How can an antibody hold a surface that is greasy in the middle and polar or charged around the edges? That is the problem posed by this DUF3872 domain-containing protein from Bacteroidota. Its strands present Ile78, Phe80, Met81, Phe120 and Ile136, which favor nonpolar and aromatic partners. Close by lie Glu122, Lys134 and Lys138, where a misplaced charge could be costly, and loops containing Gly82, Thr83, Gln96 and Asn97, which offer hydrogen bonds. The binder is an antibody Fv, with heavy-chain residues marked H: and light-chain residues marked L:. Residues without a prefix belong to the target, and numbering runs sequentially along each chain. All structures and outcomes here are computed; none has been measured in a laboratory.

Target sequence: MKNLFLGLVVLITLTITGCDKNEMRIYRPEEPVVTGFDFNLTMEVGTSIIAKYGTQDLKFRIVPLGQEPSTTYKVSFIQFMGTGTVQGENGDFLGQNIDYVLNDRTFKLKYTSHSDTDHFFEVTVKDNFGHIKKKIVKFMPENEVAQGK
Starting binder: VH: DVQLQESGPSLVKPSQTLSLTCSVTGDSISDGFWSWIRKFPGNRLEYMGYVYYLDMENYNPSLKSRISITRDTSKNQYYLDLNSVTTEDTATYYCANQRDFYWGQGTLVTVSA VL: DIVLTQSPATLSVTPGNSVSLSCRASQSVLNQFHWYQQKSHESPRLLIKYATQLASGIPSRFSGSGSGTDFTLSINSVETEDFGMYFCQQMGDGHTTFGGGTKLEIK

Modelled complex:
């Protein structure tokens, strides 16, 4: 953005002018730009170990850096390793790489293991202003001896 | 957009180490899963392994005694080292991103006595 | 390892007809399952991700169905550009594996 009014030099002559005819001497934005505020994302999980068909709760908190009432948030997940399901608080199963609208700045996801391998997936939260935060989730399988041979 | 390009030798002698480079443009390799996959004569695909966050790696158990996948985030490259190759390692080698399903064009490596 | 068995190995079809390709997993992979097309001298091209989701830029004549162990790729009204190899991939229990492929060829 250039401040053109420093170029009016003059006399000191002002001549004038190319006098700026808009209400904003440098530029003329269409409307106030709402850029929104970035946010921090925290995640809590109980342990890093999960049994096949066991569950873990993932508790998330979105902490905006400022207040913008038009901000909305969506969550998605992508699983890289292992087999499992993710459910929202209402019990609905989430699909892979599909955005779901969040109605609150705190939310829980329930992960259920369906394999005896490492589990490795990513939870992504996006706002409607282009801010994105991600959390990596990793679980290891239980010891096979401990599972009752 | 995102592009992956394999480079390295096309001919390797048995018992040597096969070393390949994947150069990535349009995305950072410091995030996501960066893998090597190979296609044998006869069209059989085999997943070899990946490298991810903090140089974490996972390998196909059939290869784990002789494979290493590493990365250099400053060059935005990741690497395959396969030790003690035999003629059975002759294949087209692909680098791939498993998050967004990008594949390199592939490079044919022949192992010949 | 989870074994993926593709059938048939070869499928001959007249353009305009519809086909289904089968892939069966030796144990459940839920929806950690993808379909690829590969033509001669090309890299694999993603068709269907997570069993049922059409990949970007793929014609709607392609669709995927199934979950768990039994998966199907359907092609409505096969076009001449559809001939080539088709592979399934799973990323579920353990490490990823691929099916042996189905060759789709002109009848």
């Amino acid at each position: 953005m250039k401040n053109l009014f420093l170029g009016l030099v003059v006399l000191i002559t002002l001549t004038i002018t190319g006098c700026d005819k808009n209400e904003m001497r440098i530029y003329r934005p269409e409307e106030p730009v709402v850029t929104g505020f970035d946010f921090n994302l925290t995640m809590e999980v109980g342990t890093s170990i999960i049994a096949k068909y066991g569950t873990q709760d993932l508790k998330f908190r979105i902490v905006p850096l400022g207040q913008e009432p038009s901000t909305t948030y969506k969550v998605s997940f992508i699983q890289f390793m292992g087999t499992g399901t993710v459910q929202g608080e209402n019990g609905d199963f989430l699909g892979q790489n599909i955005d779901y609208v969040l109605n609150d700045r705190t939310f829980k996801l329930k992960y259920t293991s369906h394999s005896d391998t490492d589990h490795f997936f990513e939870v992504t939260v996006k706002d409607n202003f282009g801010h994105i935060k991600k959390k990596i989730v990793k679980f290891m399988p239980e010891n096979e001896v401990a599972q009752g041979k | 957009d995102v592009q992956l390009q394999e480079s390295g030798p096309s001919l390797v002698k048995p018992s040597q180490t096969l070393s390949l480079t994947c150069s990535v443009t349009g995305d950072s390799i410091s995030d996501g899963f960066w893998s090597w996959i190979r296609k044998f004569p006869g069209n059989r695909l085999e997943y070899m392994g990946y490298v991810y966050y903090l140089d974490m790696e996972n390998y196909n158990p059939s290869l784990k005694s002789r494979i290493s996948i590493t990365r250099d985030t400053s060059k935005n490259q990741y690497y395959l080292d396969l030790n003690s190759v035999t003629t059975e390692d002759t294949a087209t080698y692909y680098c791939a991103n498993q998050r967004d399903f990008y594949w390199g064009q592939g490079t044919l490596v022949t192992v010949s006595a | 390892d989870i074994v993926l068995t593709q059938s048939p190995a070869t499928l001959s079809v007249t353009p305009g007809n519809s086909v289904s390709l089968s892939c069966r997993a030796s144990q459940s992979v839920l929806n950690q399952f993808h379909w690829y097309q590969q033509k001669s001298h090309e890299s694999p091209r993603l068709l269907i991700k997570y069993a049922t989701q059409l990949a970007s830029g793929i014609p709607s004549r392609f669709s995927g169905s199934g979950s768990g162990t039994d998966f199907t790729l359907s092609i409505n009204s096969v076009e001449t550009e559809d001939f080539g190899m088709y592979f399934c991939q799973q990323m579920g229990d353990g490490h990823t594996t691929f099916g042996g492929g189905t060759k789709l060829e002109i009848k």

What happens in the first round, when H:Tyr50 to Phe in CDR-H2 is combined with L:Tyr50 to Asn in CDR-L2?

Prediction: binding is strongly impaired, so the starting design remains the best design so far. Before the changes, H:Tyr50 makes only slight contact with Met81 and Phe120, while L:Tyr50 lies against Gln96. Afterward, the model cannot place either new residue reliably. Asparagine is smaller than tyrosine and has no ring, so lost contact area on the light chain may contribute, but the pair cannot be separated.

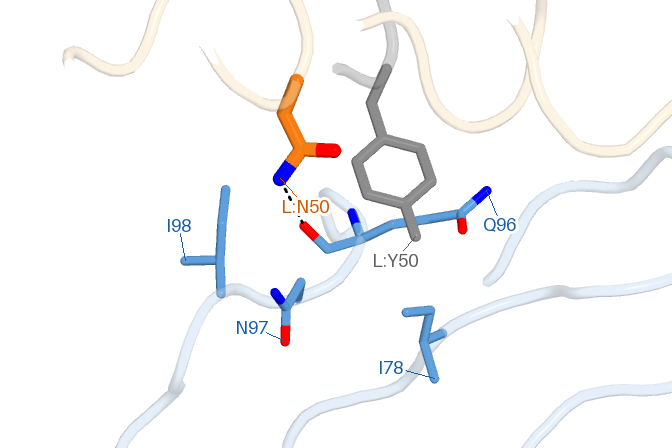
Close-up of L:Tyr50 to Asn, with the old side chain gray, the new one orange and target residues Ile78, Gln96, Asn97 and Ile98 blue. These views use one predicted model apiece and draw its polar contacts as dashes; only those that persist from model to model count as bonds in the text.

Does the starting design gain or lose from H:Tyr50 to Glu in CDR-H2 together with L:Val29 to Pro in CDR-L1?

Prediction: computed binding goes down by a large margin, and the starting design stays in place. H:Tyr50 has only its light touch on Met81 and Phe120 to lose, and L:Val29 merely grazes Thr83. Neither replacement settles into a reliable position. A likely problem is the negative charge of glutamate beside two nonpolar target residues, though the proline could also be at fault.

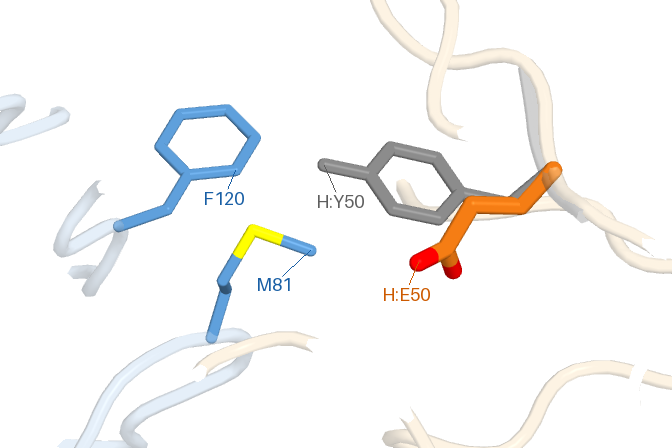
Close-up of H:Tyr50 to Glu, with the variant laid onto the earlier design's pose near target residues Met81 and Phe120.

How does the same starting design respond to H:Asn58 to Ser in CDR-H2 and L:Tyr50 to Asn in CDR-L2?

Prediction: the altered antibody is expected to bind far more weakly, and neither change is kept. H:Asn58 originally rests against Met81, and L:Tyr50 against Gln96. The model finds no dependable placement for the serine or the asparagine. Both new side chains are smaller than the ones they replace, so reduced contact is a reasonable inference, without showing which loss matters more.

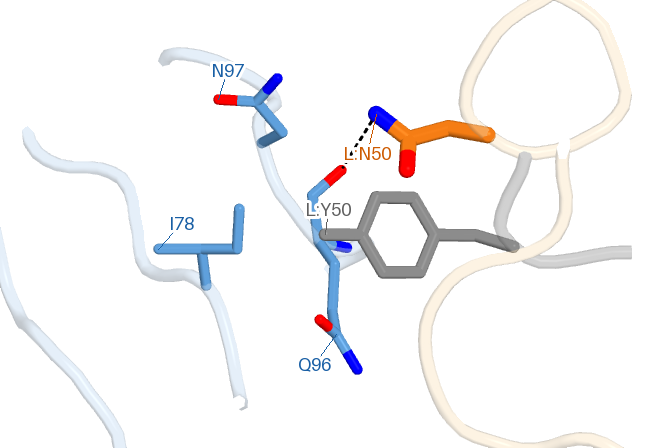
Close-up of L:Tyr50 to Asn, with target residues Ile78, Gln96 and Asn97.

What if H:Met56 to Ile in CDR-H2 is paired with L:Asp93 to Gly in CDR-L3?

Prediction: binding is improved, and this pair becomes the best design so far. H:Met56 has no steady target contact, whereas H:Ile56 lies against Phe120. L:Asp93 only brushes Thr83 and Thr117; L:Gly93 instead forms a hydrogen bond between its own backbone and that of Gly82. The nonpolar match between isoleucine and phenylalanine probably helps, but the round does not divide the credit between the two changes.

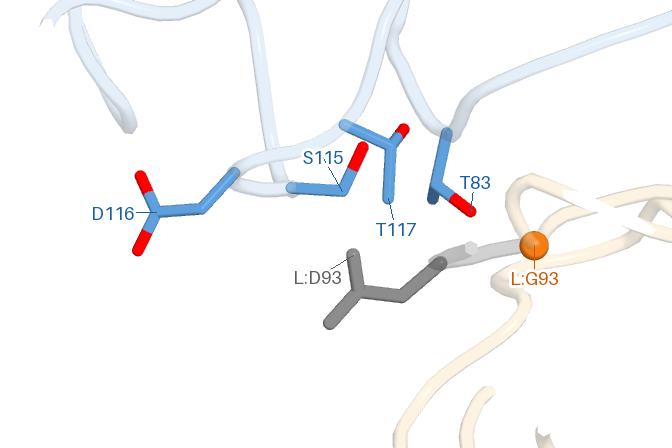
Close-up of L:Asp93 to Gly, with target residues Thr83, Ser115, Asp116 and Thr117.

With those two changes carried forward, what do L:Gln32 to Asn in CDR-L1 and L:Met91 to His in CDR-L3 do?

Prediction: the new design is predicted to bind more tightly, and both changes are retained. L:Gln32 packs against Gln79. L:Asn32 keeps that contact and adds hydrogen bonds to the backbone of Gly82 and to Gln96. L:Met91 makes faint contact with Phe80, Met81 and Gly82, while L:His91 hydrogen-bonds to the backbone of Gln79. Nearby, the unchanged L:Asn31 also gains a hydrogen bond to Gln96. More polar pairing is the probable benefit, shared by an unknown split between the changes.

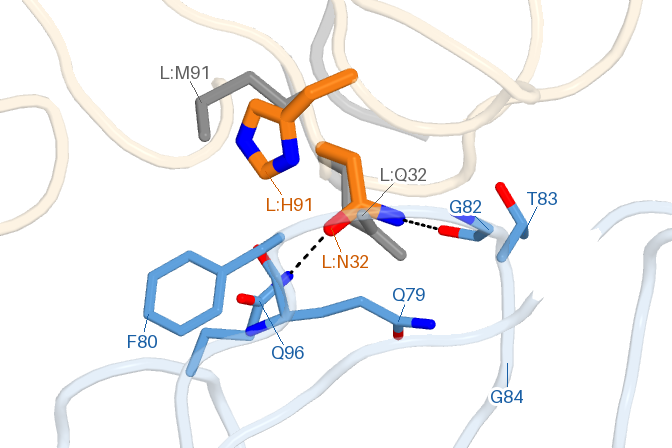
Close-up of L:Gln32 to Asn and L:Met91 to His, with target residues Gln79, Phe80, Gly82, Thr83, Gly84 and Gln96.

Next come two more CDR-L3 changes, L:Gly94 to Ser and L:Thr96 to Tyr. Where do they take the design?

Prediction: computed binding goes up again, and the pair joins the best design so far. The contacts at position 94 hardly differ: glycine and serine both lightly touch Met81 and Thr117. At position 96, threonine has no steady contact, but tyrosine packs against Phe80 and hydrogen-bonds to its backbone. L:Asn32 loses its packing on Gln79. The aromatic match at Phe80 offers a plausible reason for the gain, although serine's contribution is not isolated.

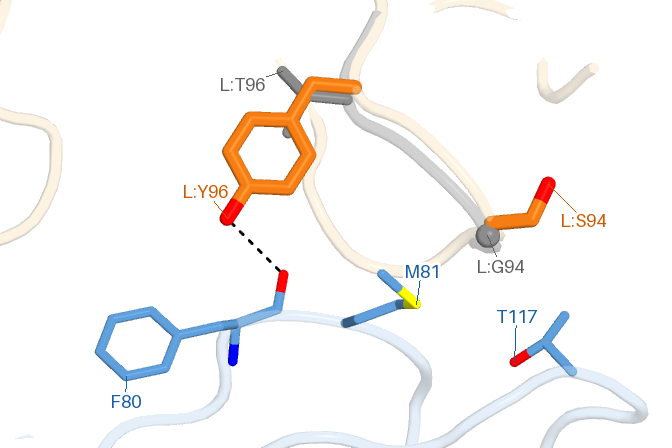
Close-up of L:Gly94 to Ser and L:Thr96 to Tyr, with target residues Phe80, Met81 and Thr117.

Can the two neighboring glycines in CDR-L3 take side chains, through L:Gly92 to Leu and L:Gly93 to Ala?

Prediction: binding is severely impaired, and both glycines stay. In the best design so far, the backbone of L:Gly92 hydrogen-bonds to Thr83, and that of L:Gly93 pairs with the backbone of Gly82. L:Leu92 packs on Thr83 instead, and L:Ala93 only skims it. The whole pose shifts, costing H:Tyr52 its packing on Ile136 and L:Leu30 its packing on Thr83. The added side-chain bulk may disturb this close backbone pairing.

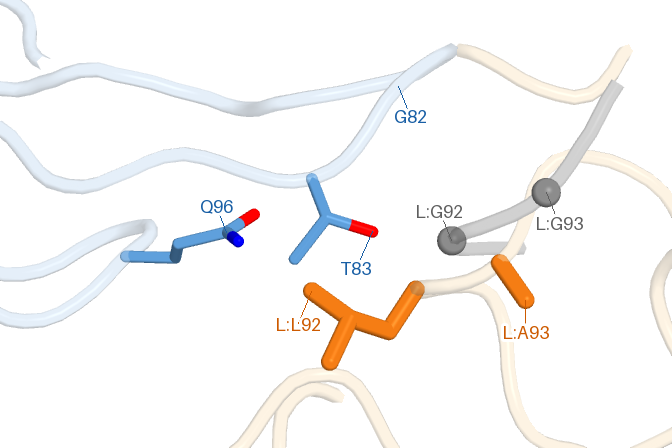
Close-up of L:Gly92 to Leu and L:Gly93 to Ala, with target residues Gly82, Thr83 and Gln96.

In CDR-L1, how are L:Val29 to Asn and L:Leu30 to Thr received?

Prediction: the double change is expected to reduce affinity, a plain loss rather than a collapse, and it is set aside. Position 29 only grazes Thr83 with either residue. L:Leu30 packs against Thr83, Gly84 and His114, while L:Thr30 keeps only Thr83. The hydrogen bond from L:Asn32 to Thr83 also disappears. Threonine's smaller nonpolar surface is a likely part of the cost, but the asparagine cannot be excluded.

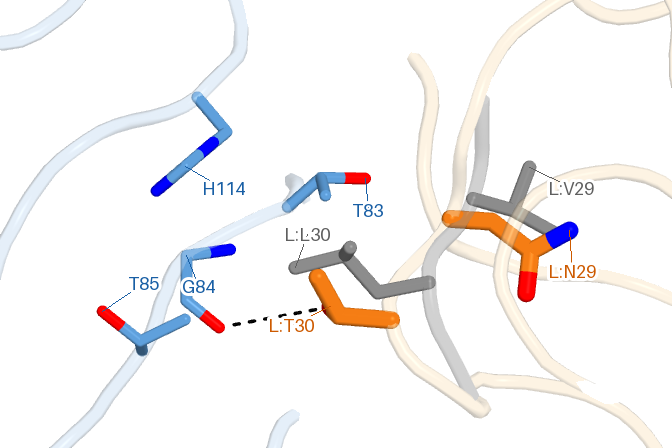
Close-up of L:Leu30 to Thr and L:Val29 to Asn, with target residues Thr83, Gly84, Thr85 and His114.

What follows from L:Leu30 to Ser in CDR-L1 and L:His91 to Val in CDR-L3?

Prediction: predicted binding is greatly reduced, leaving the best design so far unchanged. L:Leu30 gives up its packing on Thr83, Gly84 and His114 for a faint touch on Thr83. L:His91 loses its hydrogen bond to the backbone of Gln79, and valine only grazes Phe80 and Gly82. Hydrogen bonds from L:Asn31 to Gln96 and from L:Asn32 to Gly82 and Thr83 vanish too. A new backbone pairing between L:Gly92 and Gly82 does not rescue the design. Valine's side chain cannot hydrogen-bond, which probably accounts for some of the loss.

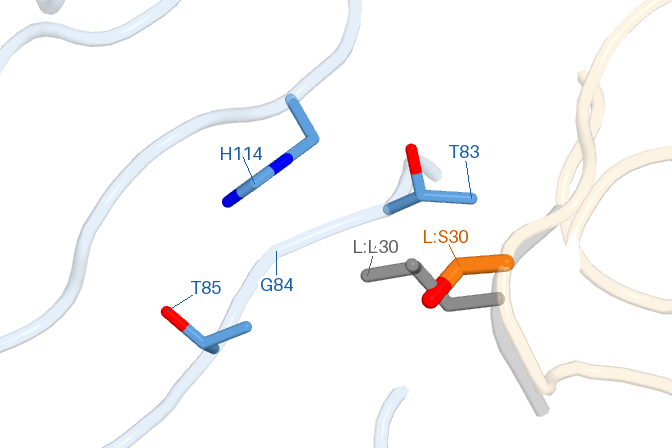
Close-up of L:Leu30 to Ser, with target residues Thr83, Gly84, Thr85 and His114.

On the heavy chain, what do H:Phe33 to Asn in CDR-H1 and H:Tyr52 to Glu in CDR-H2 bring?

Prediction: this version is predicted to bind more weakly, again a plain loss, and is not adopted. H:Asn33 still packs on Phe80, as phenylalanine does. H:Tyr52 packs on Phe80, Phe120 and Ile136 and hydrogen-bonds to Glu122; H:Glu52 keeps only Phe120 and gains a salt bridge with Lys138. H:Ile56 also loses its packing on Phe120. The new salt bridge evidently does not compensate, perhaps because glutamate brings a second negative charge near Glu122.

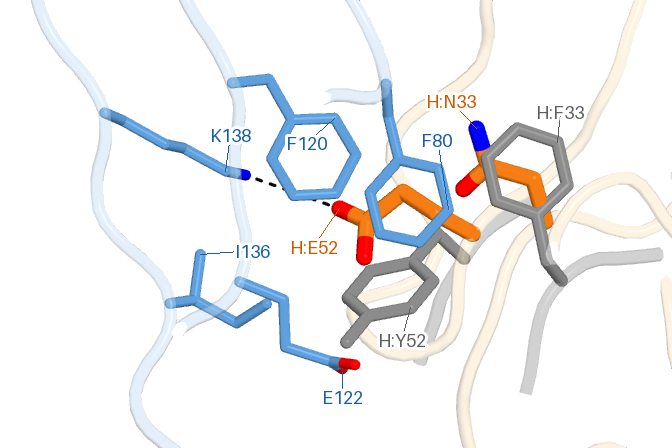
Close-up of H:Tyr52 to Glu and H:Phe33 to Asn, with target residues Phe80, Phe120, Glu122, Ile136 and Lys138.

Would nonpolar side chains serve at L:Tyr50 to Leu in CDR-L2 and L:Gly92 to Met in CDR-L3?

Prediction: computed binding falls steeply, and the best design so far stands. L:Tyr50 now packs on Ile78, Gln96 and Asn97, while the backbone of L:Gly92 hydrogen-bonds to Thr83. With leucine and methionine in place, neither position can be modelled with confidence. Leucine lacks tyrosine's ring and hydroxyl, a possible handicap among these mixed neighbors, but the methionine may be equally responsible.

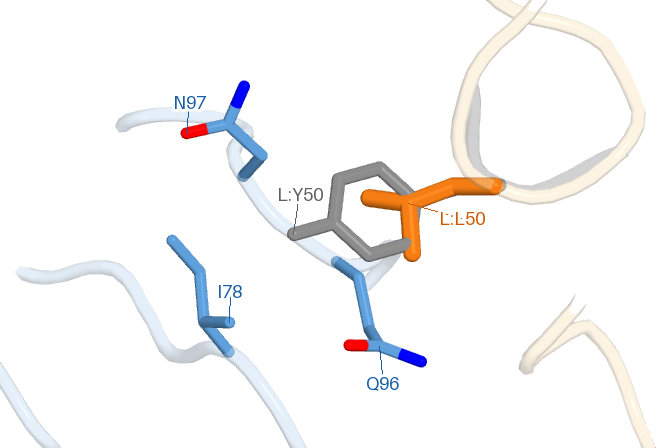
Close-up of L:Tyr50 to Leu, with the variant laid onto the earlier design's pose near target residues Ile78, Gln96 and Asn97.

H:Tyr52 to Glu returns in CDR-H2, this time with L:Tyr96 to Asp in CDR-L3. What is the result?

Prediction: the combination is expected to reduce affinity heavily, and both tyrosines remain. H:Glu52 keeps packing on Phe120 but loses Phe80, Ile136 and the hydrogen bond to Glu122; here it gains no salt bridge. L:Asp96 merely skims Phe80, where L:Tyr96 both packs and hydrogen-bonds to the backbone. Added packing by H:Phe33 on Phe120 and L:Asn32 on Gln79 does not offset this. Swapping aromatic rings for negative charges is a likely cause.

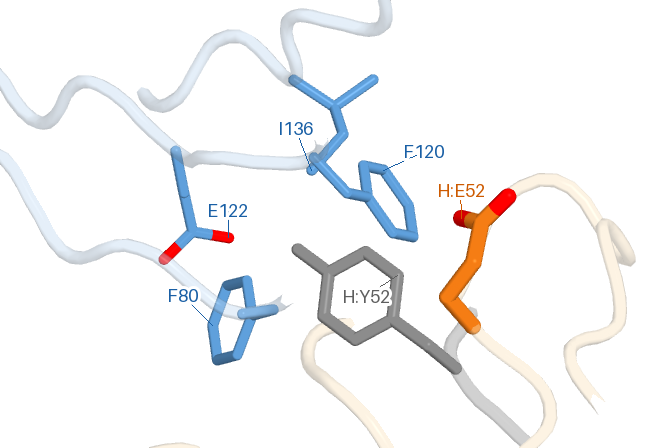
Close-up of H:Tyr52 to Glu, with target residues Phe80, Phe120, Glu122 and Ile136.

How does the light chain tolerate L:Asn31 to Asp in CDR-L1 with L:Gly92 to Asn in CDR-L3?

Prediction: binding is impaired by a wide margin, so neither change is carried forward. L:Asp31 preserves the hydrogen bond to Gln96. L:Asn92 hydrogen-bonds to Thr83 and packs on it, replacing the backbone hydrogen bond made by L:Gly92. The listed loss is the hydrogen bond from L:Asn32 to Thr83. These contacts do not fully explain so large a drop.

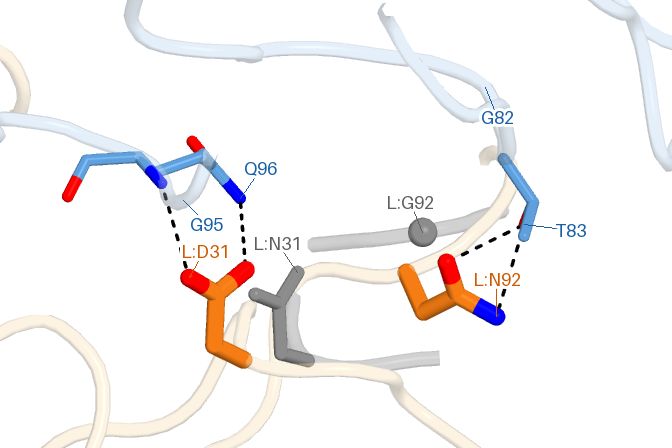
Close-up of L:Gly92 to Asn and L:Asn31 to Asp, with target residues Gly82, Thr83, Gly95 and Gln96.

What becomes of the design with L:Gln53 to Asn in CDR-L2 and L:Tyr96 to Lys in CDR-L3?

Prediction: the antibody is predicted to bind much more weakly, and the best design so far is kept. L:Gln53 hydrogen-bonds to the backbone of Gln96, but the shorter L:Asn53 makes no steady contact. L:Lys96 barely reaches Phe80, losing both the packing and the backbone hydrogen bond supplied by L:Tyr96. A charged, nonaromatic chain is probably a poor substitute beside Phe80, though the CDR-L2 change may add to the damage.

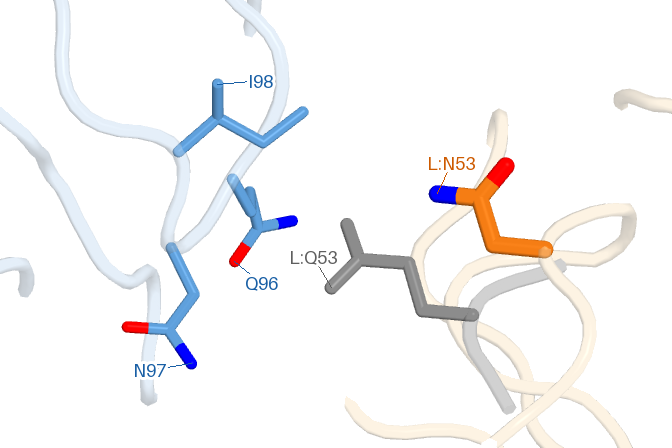
Close-up of L:Gln53 to Asn, with target residues Gln96, Asn97 and Ile98.

And what does H:Tyr50 to Phe in CDR-H2 do alongside L:Gly92 to Asp in CDR-L3?

Prediction: predicted binding is sharply reduced, and both changes are dropped. On paper, some contacts grow: H:Phe50 packs on Met81 and Phe120, which H:Tyr50 only brushes, and L:Asp92 hydrogen-bonds to Thr83 and packs on it. Against that, L:Gly92 gives up its backbone hydrogen bond to Thr83, and L:Asn32 loses its own hydrogen bond to the same residue. The contacts alone leave the size of the loss unexplained.

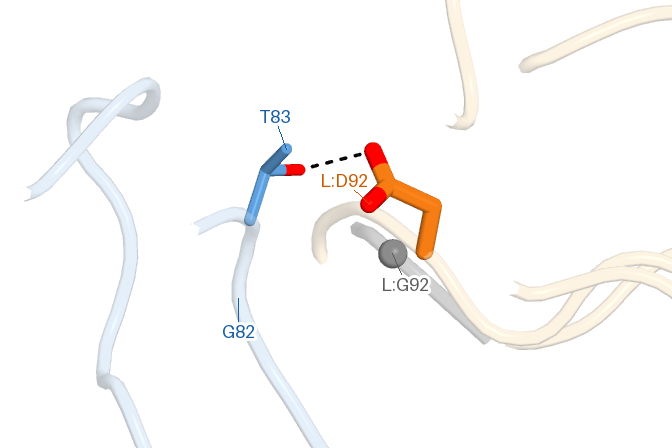
Close-up of L:Gly92 to Asp, with target residues Gly82 and Thr83.

Which design stands at the end? It is the one reached in the sixth round, carrying H:Met56 to Ile, L:Gln32 to Asn, L:Met91 to His, L:Asp93 to Gly, L:Gly94 to Ser and L:Thr96 to Tyr. Its predicted binding is far better than that of the starting antibody.

Final binder: VH: DVQLQESGPSLVKPSQTLSLTCSVTGDSISDGFWSWIRKFPGNRLEYMGYVYYLDIENYNPSLKSRISITRDTSKNQYYLDLNSVTTEDTATYYCANQRDFYWGQGTLVTVSA VL: DIVLTQSPATLSVTPGNSVSLSCRASQSVLNNFHWYQQKSHESPRLLIKYATQLASGIPSRFSGSGSGTDFTLSINSVETEDFGMYFCQQHGGSHYTFGGGTKLEIK

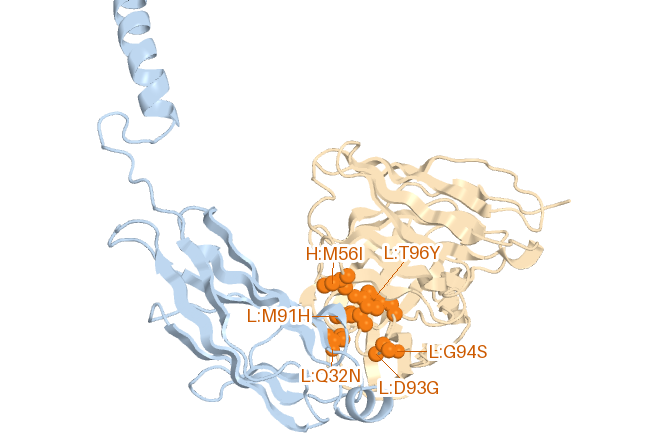
The whole final complex, with the target pale blue, the binder pale orange and the side chains that differ from the start shown as orange spheres.

What, then, does this target want from a binder? The predictions favor aromatic and nonpolar side chains over its greasy center. H:Tyr52 spans Phe80, Phe120 and Ile136 while hydrogen-bonding to Glu122, and both rounds with glutamate there do worse. L:Tyr96 suits Phe80 better than aspartate or lysine appears to, and H:Ile56 adds nonpolar contact with Phe120. H:Arg99 supplies a salt bridge to Glu122, although it sits near the like-charged Lys134 and is never varied.

Around the rim, the predictions favor polar side chains that can hydrogen-bond, as L:Asn32, L:His91 and L:Gln53 do, and compact glycines at L:92 and L:93. Every replacement tried at L:Gly92, whether nonpolar, polar or charged, accompanies a large loss. L:Tyr50 and L:Leu30 also look worth keeping, since every smaller substitute coincides with weaker predicted binding.

What should be avoided is negative charge in place of H:Tyr52, loss of the ring at L:Tyr96, and side chains on the L:92 glycine. Because every round alters two residues at once, these remain leanings rather than proofs. H:Tyr50 is the least clear case: phenylalanine and glutamate both fail there, but always with a partner change that could be to blame.